# Designing a minibinder against a cytochrome P460 family protein

The target is a cytochrome P460 family protein from Alphaproteobacteria, possibly a single domain of it.

Target sequence: MFETMKAAYAKSDKGDASGYSNWRQYSTQAYVSDTHGGRYVQNWGNSAAKAYGLYENAGTFPPGAKLGKDSFGVNAKGDVSVGPLFLMEKMQAGFNPDSDDWRYTMVMPNGSVFGTTNGAGSDNVAFCIGCHQSVTPEQDNVMLLPEEYRVK

Starting binder, 66 residues: NEEEKKIRRILEKVIRQLRELIEKLESALRSGSKYGSNLDESEKEMLIEFFEGIIKFVERLLRRLQ

The two are predicted to dock like this:
Amino acid sequence: MFETMKAAYAKSDKGDASGYSNWRQYSTQAYVSDTHGGRYVQNWGNSAAKAYGLYENAGTFPPGAKLGKDSFGVNAKGDVSVGPLFLMEKMQAGFNPDSDDWRYTMVMPNGSVFGTTNGAGSDNVAFCIGCHQSVTPEQDNVMLLPEEYRVK
Amino acid sequence: NEEEKKIRRILEKVIRQLRELIEKLESALRSGSKYGSNLDESEKEMLIEFFEGIIKFVERLLRRLQ
């Protein structure tokens, strides 16, 4: 499944869509996400996002921090299908105060970008901003994976 | 309190945003047209299910704020 997701997102011209799989993985296994539509997900972060590994103690993320969540679904027959790749990038101060300077991007399994904050299709990802700000304002809008699936 | 009212308003807006996305995807399915990212029929259906799942999550959050 993971090689299939990597091959799907690699169709994108967005470099992080193929590069994210070289980041640190914070999930010990794929798990069902209540916050991302009940799909199976995994959590990734680049070196600038290393504070994610402090979990509840992560604090504010610096510009250049990138977090990724790939996804897949399983139907009632047990068939597996690639879902969207969800990317968050902390941009320079002033990029978009309304999102606390986070840029949200959704990459589809066909490699196309469904939307990106302050870019093409920005209305398609606007819902990410409010949900993240409401659920984890004390975690710099970053949702933590369940404790049982965290790498140490 | 005022912080809870603010959070409720934000989450209600999230639900409206998601419902608008679902309506656009459903309209595109009925017309056979593409939606933004050159999505095929199965991709549009997958997104509708995804957004509906997020709406259910947000609705549970709103009930917990009561």
């Amino acid at each position: 499944m993971f090689e299939t997701m990597k091959a799907a997102y690699a169709k994108s011209d967005k470099g992080d869509a193929s590069g994210y799989s070289n980041w640190r993985q914070y999930s010990t296994q794929a798990y069902v996400s209540d916050t991302h539509g009940g799909r199976y997900v995994q959590n990734w972060g680049n070196s600038a996002a290393k504070a994610y590994g402090l979990y509840e103690n992560a604090g504010t993320f610096p510009p250049g921090a990138k977090l990724g969540k790939d996804s897949f679904g399983v139907n009632a027959k047990g068939d597996v299908s690639v879902g969207p790749l969800f990317l968050m990038e902390k941009m320079q101060a002033g990029f978009n105060p309304d999102s606390d300077d986070w840029r949200y991007t959704m990459v589809m399994p066909n490699g196309s970008v469904f939307g990106t904050t302050n870019g093409a299709g920005s209305d398609n990802v606007a819902f990410c901003i409010g949900c993240h700000q409401s659920v984890t304002p004390e975690q710099d809008n970053v949702m933590l994976l369940p404790e049982e699936y965290r790498v140490k | 309190n005022e912080e809870e009212k603010k959070i409720r308003r934000i989450l209600e807006k999230v639900i409206r945003q998601l419902r608008e996305l679902i309506e656009k995807l459903e309209s595109a399915l009925r017309s056979g047209s593409k939606y933004g990212s050159n999505l095929d029929e199965s991709e549009k259906e997958m997104l509708i299910e995804f957004f509906e799942g997020i709406i259910k999550f947000v609705e549970r959050l709103l009930r917990r704020l009561q």

The site on the target combines a helical stretch from D123 to V135, strand residues including M106, M108 and F114, and loops around G37, P84 and N110. The binder's first helix lies along the helical stretch, its connecting loop reaches target F114, and its second helix runs from target N110 toward D34.

All structures and outcomes here are computational predictions, and none comes from an experiment. Each variant is made from the incumbent, the best design so far, and compared with it. Edited positions always belong to the binder.

## K to R at position 24

The predicted effect of this first-helix edit is neutral. Lysine has no lasting contact, and arginine only grazes target N124, so the charge is preserved and little is added. The starting design remains the incumbent.

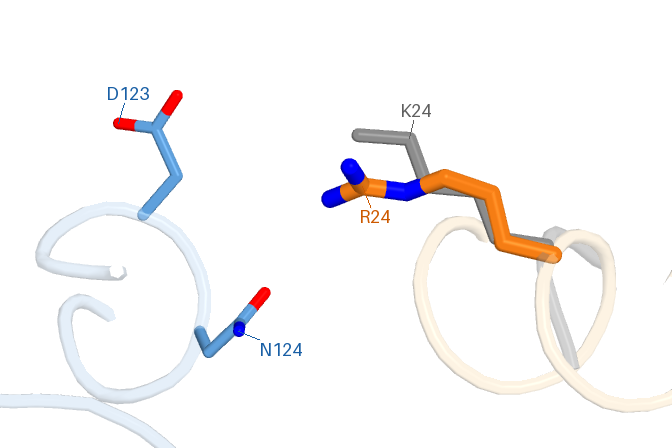
K to R at position 24, with the old side chain gray, the new one orange, and target D123 and N124 blue. Each close-up shows one of several predicted models, with close polar atoms joined by dashes; the description keeps to bonds found in a majority of the models.

## I to L at position 10, L to K at position 18, F to W at position 51

Together these bring a large predicted loss. Position 10 leaves target G130, while position 18 now sets a charged lysine against target F127. The tryptophan keeps target F114 and F127 and adds M106, but binder L21 and Y35 lose their packing on those target rings. Charge or crowding in a hydrophobic patch may be responsible.

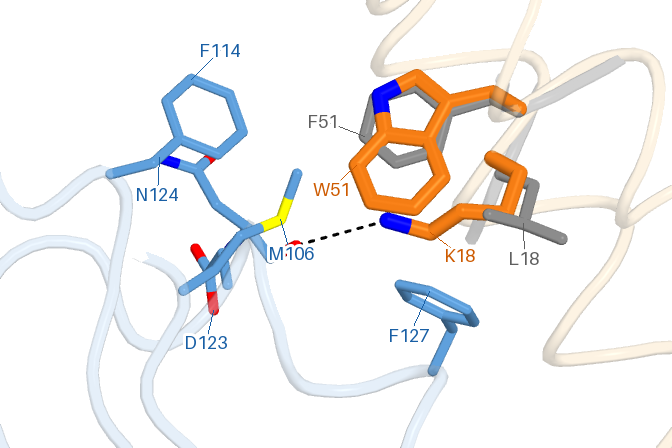
F to W at position 51 and L to K at position 18, near target M106, F114 and F127.

## K to R at position 56

The prediction is essentially unchanged, and the edit is set aside. Neither side chain at this second-helix position makes steady contact with the target.

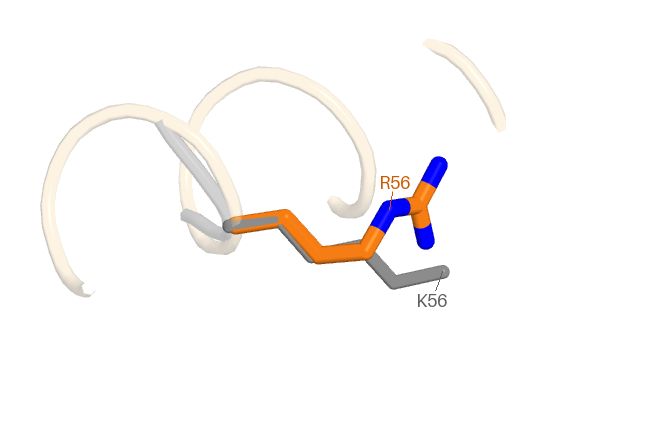
K to R at position 56, with no target residue near enough to draw.

## L to I at position 18, E to Q at position 43, F to I at position 51

The predicted effect is negative. Position 18 still meets target F127, and position 43 keeps its hydrogen bond to target N110. Isoleucine at position 51, however, loses both target F114 and F127. The missing aromatic bridge is the likeliest cause, though it is not tested alone.

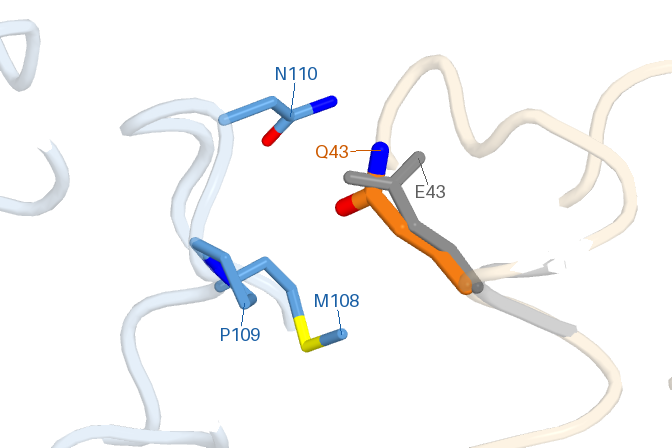
E to Q at position 43, beside target M108, P109 and N110.

## S to I at position 37

Neither a gain nor a loss is predicted, so serine stays. This loop position gives up hydrogen bonds to target S112 and V113 but still rests on target F114, suggesting that those bonds are dispensable.

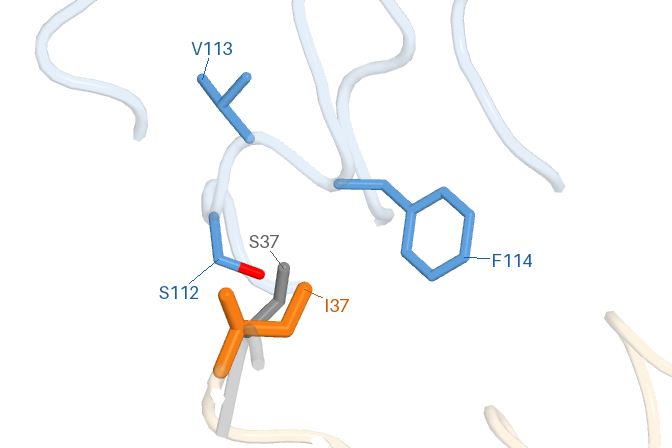
S to I at position 37, by target S112, V113 and F114.

## Q to F at position 17, M to Y at position 46, G to N at position 53

This variant shows a large predicted loss. Position 17 shifts from target A126 toward D123 and N124, position 46 trades target P109 for G83, and the asparagine hydrogen-bonds to the backbone of target G37. Meanwhile, binder V14 and L21 lose target C131 and F127, respectively. Three larger side chains may disturb how the first helix sits.

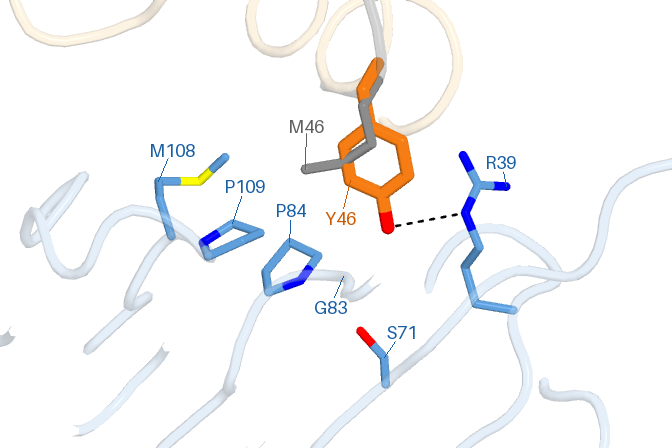
M to Y at position 46, among target R39, G83, P84 and P109.

## L to R at position 61

The predicted effect is positive, and this variant becomes the incumbent. Near the end of the second helix, leucine only brushes target V135, whereas the longer arginine lies against it. The loop also adjusts: binder N38 replaces binder S37 in bonding to target S112, and binder Y35 adds packing against target N124. Either region could contribute.

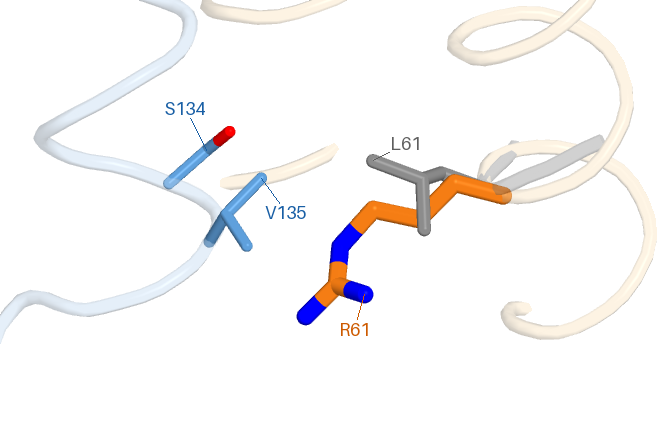
L to R at position 61, next to target S134 and V135.

## N to D at position 38

This loop edit is predicted to be neutral and is not kept. Aspartate, similar in shape to asparagine, preserves the hydrogen bonds to target N110 and S112.

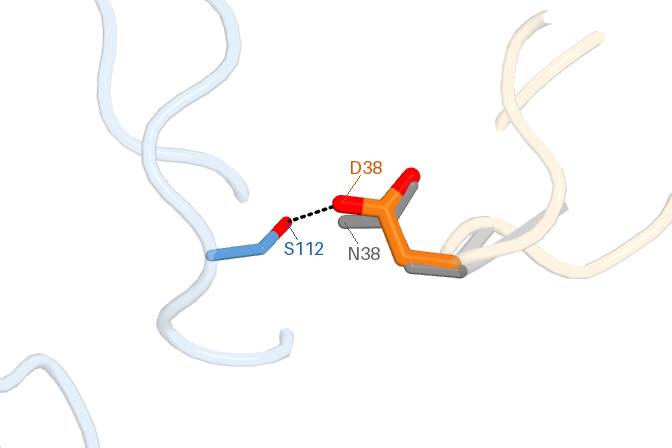
N to D at position 38, beside target S112.

## Q to G at position 17, Y to I at position 35, N to T at position 38

A predicted loss follows. Threonine retains the hydrogen bonds at position 38, but glycine gives up target A126 and F127, and isoleucine gives up target F114 and N124. Either vacancy could matter, as could glycine's tendency to destabilize a helix.

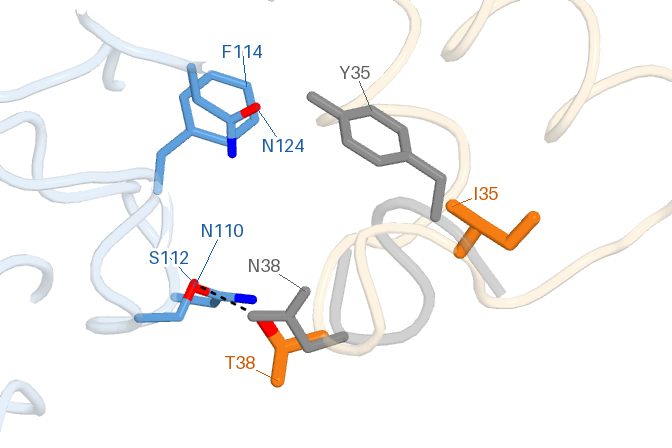
N to T at position 38 and Y to I at position 35, with target N110, S112, F114 and N124.

## R to V at position 61

The prediction holds about level, and arginine stays. Valine loses the contact with target V135 at no evident cost, so that contact alone does not explain the earlier gain.

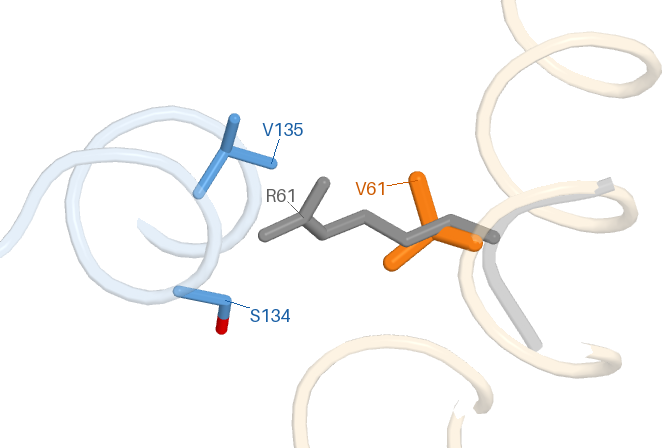
R to V at position 61, near target S134 and V135.

## Y to N at position 35, M to W at position 46, F to N at position 57

Here the predicted effect is negative. Position 35 detaches, position 46 loses target P109, and position 57 exchanges broad packing for a faint touch on target D34. The salt bridge from binder R60 to target D34 also disappears. Small polar amides probably cannot cover the surface that the two rings did.

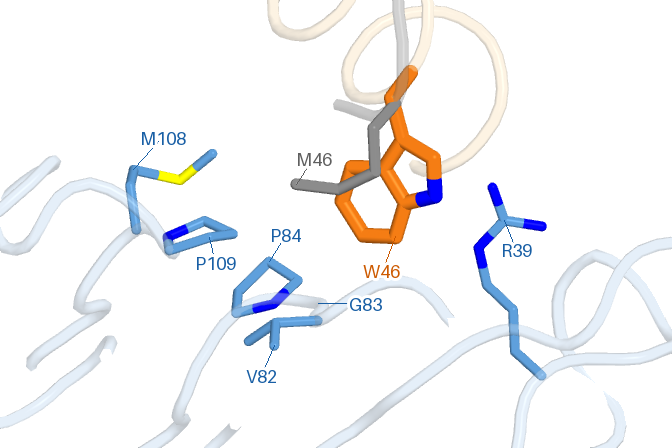
M to W at position 46, among target R39, P84 and P109.

## L to R at position 21, F to N at position 51, G to D at position 53

The predicted loss is large. Arginine hydrogen-bonds to the target backbone at D123 and N124 but leaves target F127. Asparagine loses target F114 and F127, while aspartate settles against target G37. New polar contacts apparently do not compensate for stripping hydrophobic partners from the target's rings.

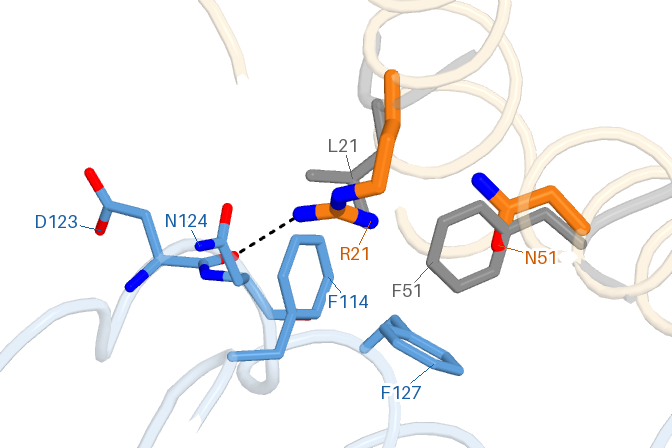
L to R at position 21 and F to N at position 51, with target F114, D123, N124 and F127.

## F to Y at position 57

Adding this hydroxyl has a neutral predicted effect, and phenylalanine stays. The ring still covers target D34, T35 and V135, losing only target C131.

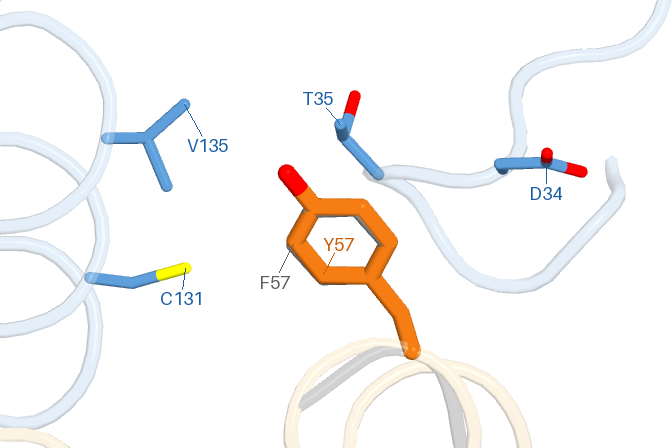
F to Y at position 57, amid target D34, T35, C131 and V135.

## I to V at position 7, Y to N at position 35, F to M at position 57

The combination gives a predicted loss. Position 7 skims target S134 as before, and methionine keeps target D34 and T35 but loses C131 and V135. Position 35 again lets go of target F114 and N124, making the tyrosine's removal a recurring suspect.

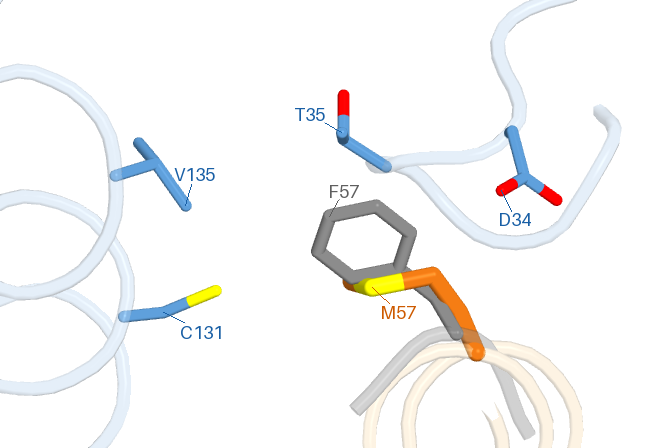
F to M at position 57, with target D34, T35, C131 and V135.

## Y to E at position 35

On its own, this edit has a negative predicted effect. Tyrosine lies against target F114 and N124 and hydrogen-bonds to the latter; glutamate does neither. Binder N38, F57 and R60 also lose contacts. This isolates position 35 as important, plausibly because tyrosine suits both an aromatic neighbor and a polar one.

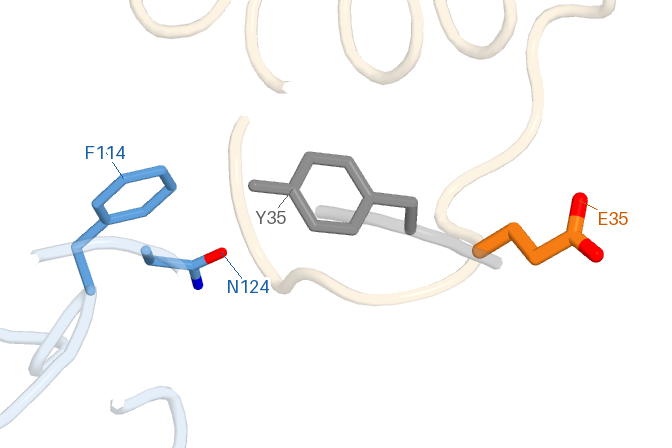
Y to E at position 35, near target F114 and N124.

## Y to L at position 35, L to P at position 39, M to I at position 46

The result is a predicted loss. Leucine makes none of the tyrosine's contacts, so hydrophobicity alone seems insufficient there. Proline keeps target F114 but loses M108, and isoleucine only grazes target R39 and P84, where the longer methionine packed.

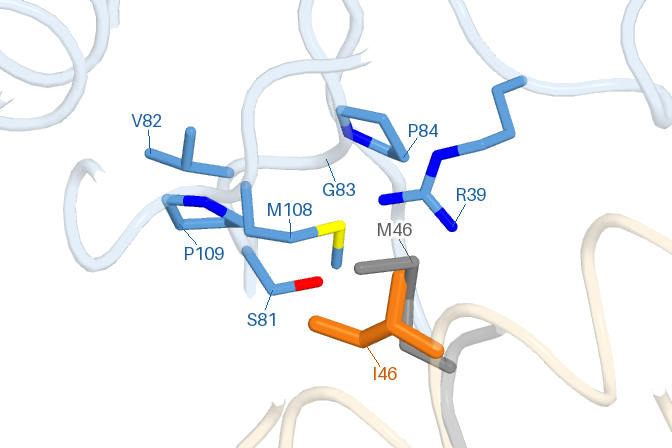
M to I at position 46, by target R39, G83, P84 and P109.

## E to M at position 43, F to I at position 50, G to H at position 53

These second-helix edits yield a predicted gain, and all three enter the incumbent. Methionine exchanges hydrogen bonds to target N110 for packing across target M108, P109 and N110. Isoleucine keeps target G37 and moves from H36, F86, M106 and F127 to R39 and P84. Histidine covers target G37 and G38, where glycine had hardly any contact. A closer fit around the target's loops may explain the gain, but no single edit can be credited.

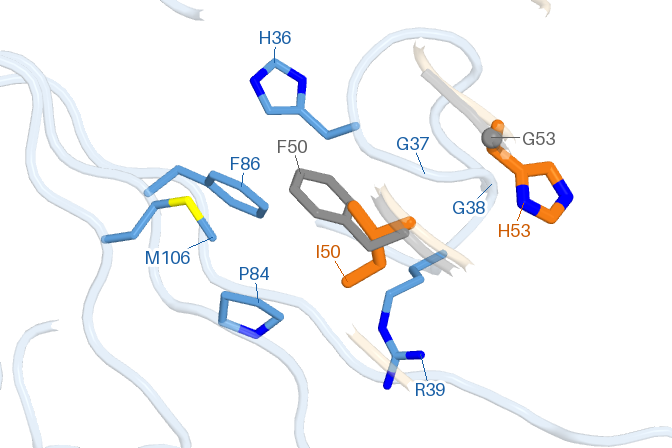
F to I at position 50 and G to H at position 53, around target G37, G38, R39 and P84.

## E to D at position 4, S to A at position 37, F to Y at position 57

The predicted effect is neutral, and the incumbent stands. Position 4 remains off the interface. Position 37, detached in the incumbent, gains backbone hydrogen bonds to target N110 and S112 and packing on F114. Tyrosine loses target V135, and binder N38 and R61 lose hydrogen bonds, so the changes may cancel.

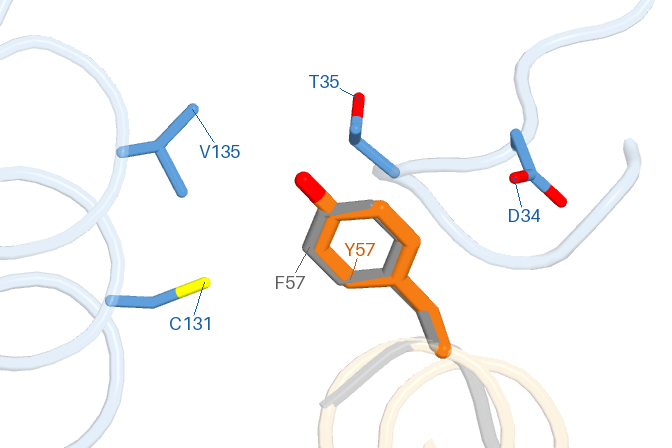
F to Y at position 57, beside target D34, T35, C131 and V135.

## I to E at position 7, L to V at position 47, R to T at position 61

A large predicted loss results. Glutamate sits more closely against target S134, the shorter valine trades target F114 for M106, and threonine releases target V135. Since position 61 tolerated losing its contact earlier, weaker central packing at position 47 is a reasonable suspect, though the other edits cannot be excluded.

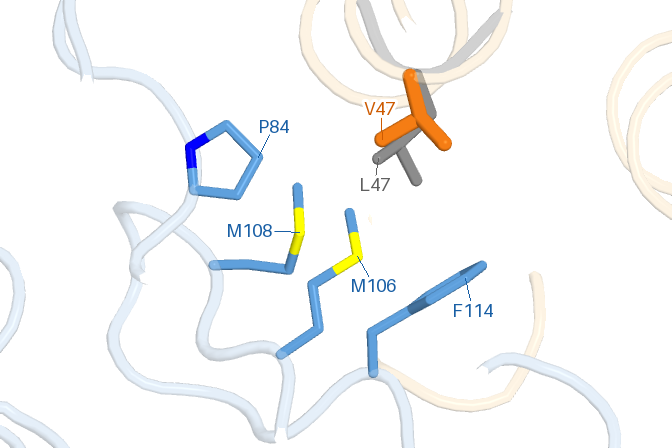
L to V at position 47, among target P84, M106, M108 and F114.

## The resulting design

The best design overall carries E to M at position 43, F to I at position 50, G to H at position 53 and L to R at position 61. It shows a predicted gain over the start, and its interface is modelled with confidence.

Final sequence: NEEEKKIRRILEKVIRQLRELIEKLESALRSGSKYGSNLDESMKEMLIEIFEHIIKFVERRLRRLQ

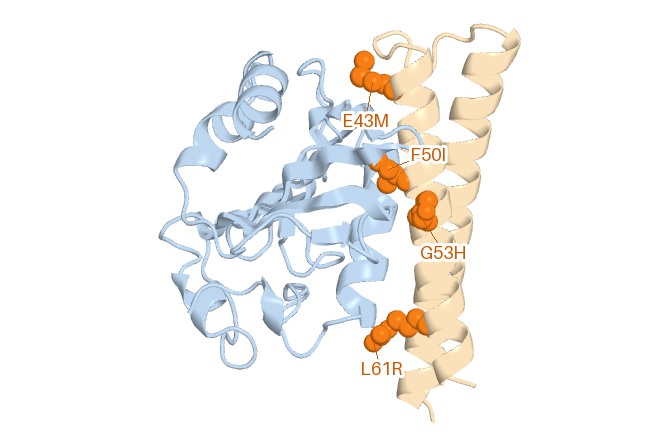
The final complex, with the target pale blue, the binder pale orange and the side chains that differ from the start as orange spheres.

## What this target wants from a binder

The predictions favor hydrophobic cover for target F114 and F127, supplied by binder L18, L21, L39, L47 and F51. They also favor tyrosine at position 35, joining target F114 to N124. Only the tyrosine is supported by a single edit; the case for the others rests on contacts and combined edits.

Around this core, the favored binder has methionines at positions 43 and 46 near target P109, with isoleucine at 50 and histidine at 53 beside target G37. Position 57 accepts phenylalanine or tyrosine, and binder R60 pairs with target D34. At position 61, arginine is preferred to leucine, although valine does about as well as arginine. Positions 24, 37, 38 and 56 tolerate the single edits tried.

The predictions disfavor removing binder Y35, as well as combinations that replace binder F51, shorten binder L47 or put charge at positions 18 or 21. Extra hydrogen bonds are not expected to make up for disrupted packing on the target's two central aromatic rings.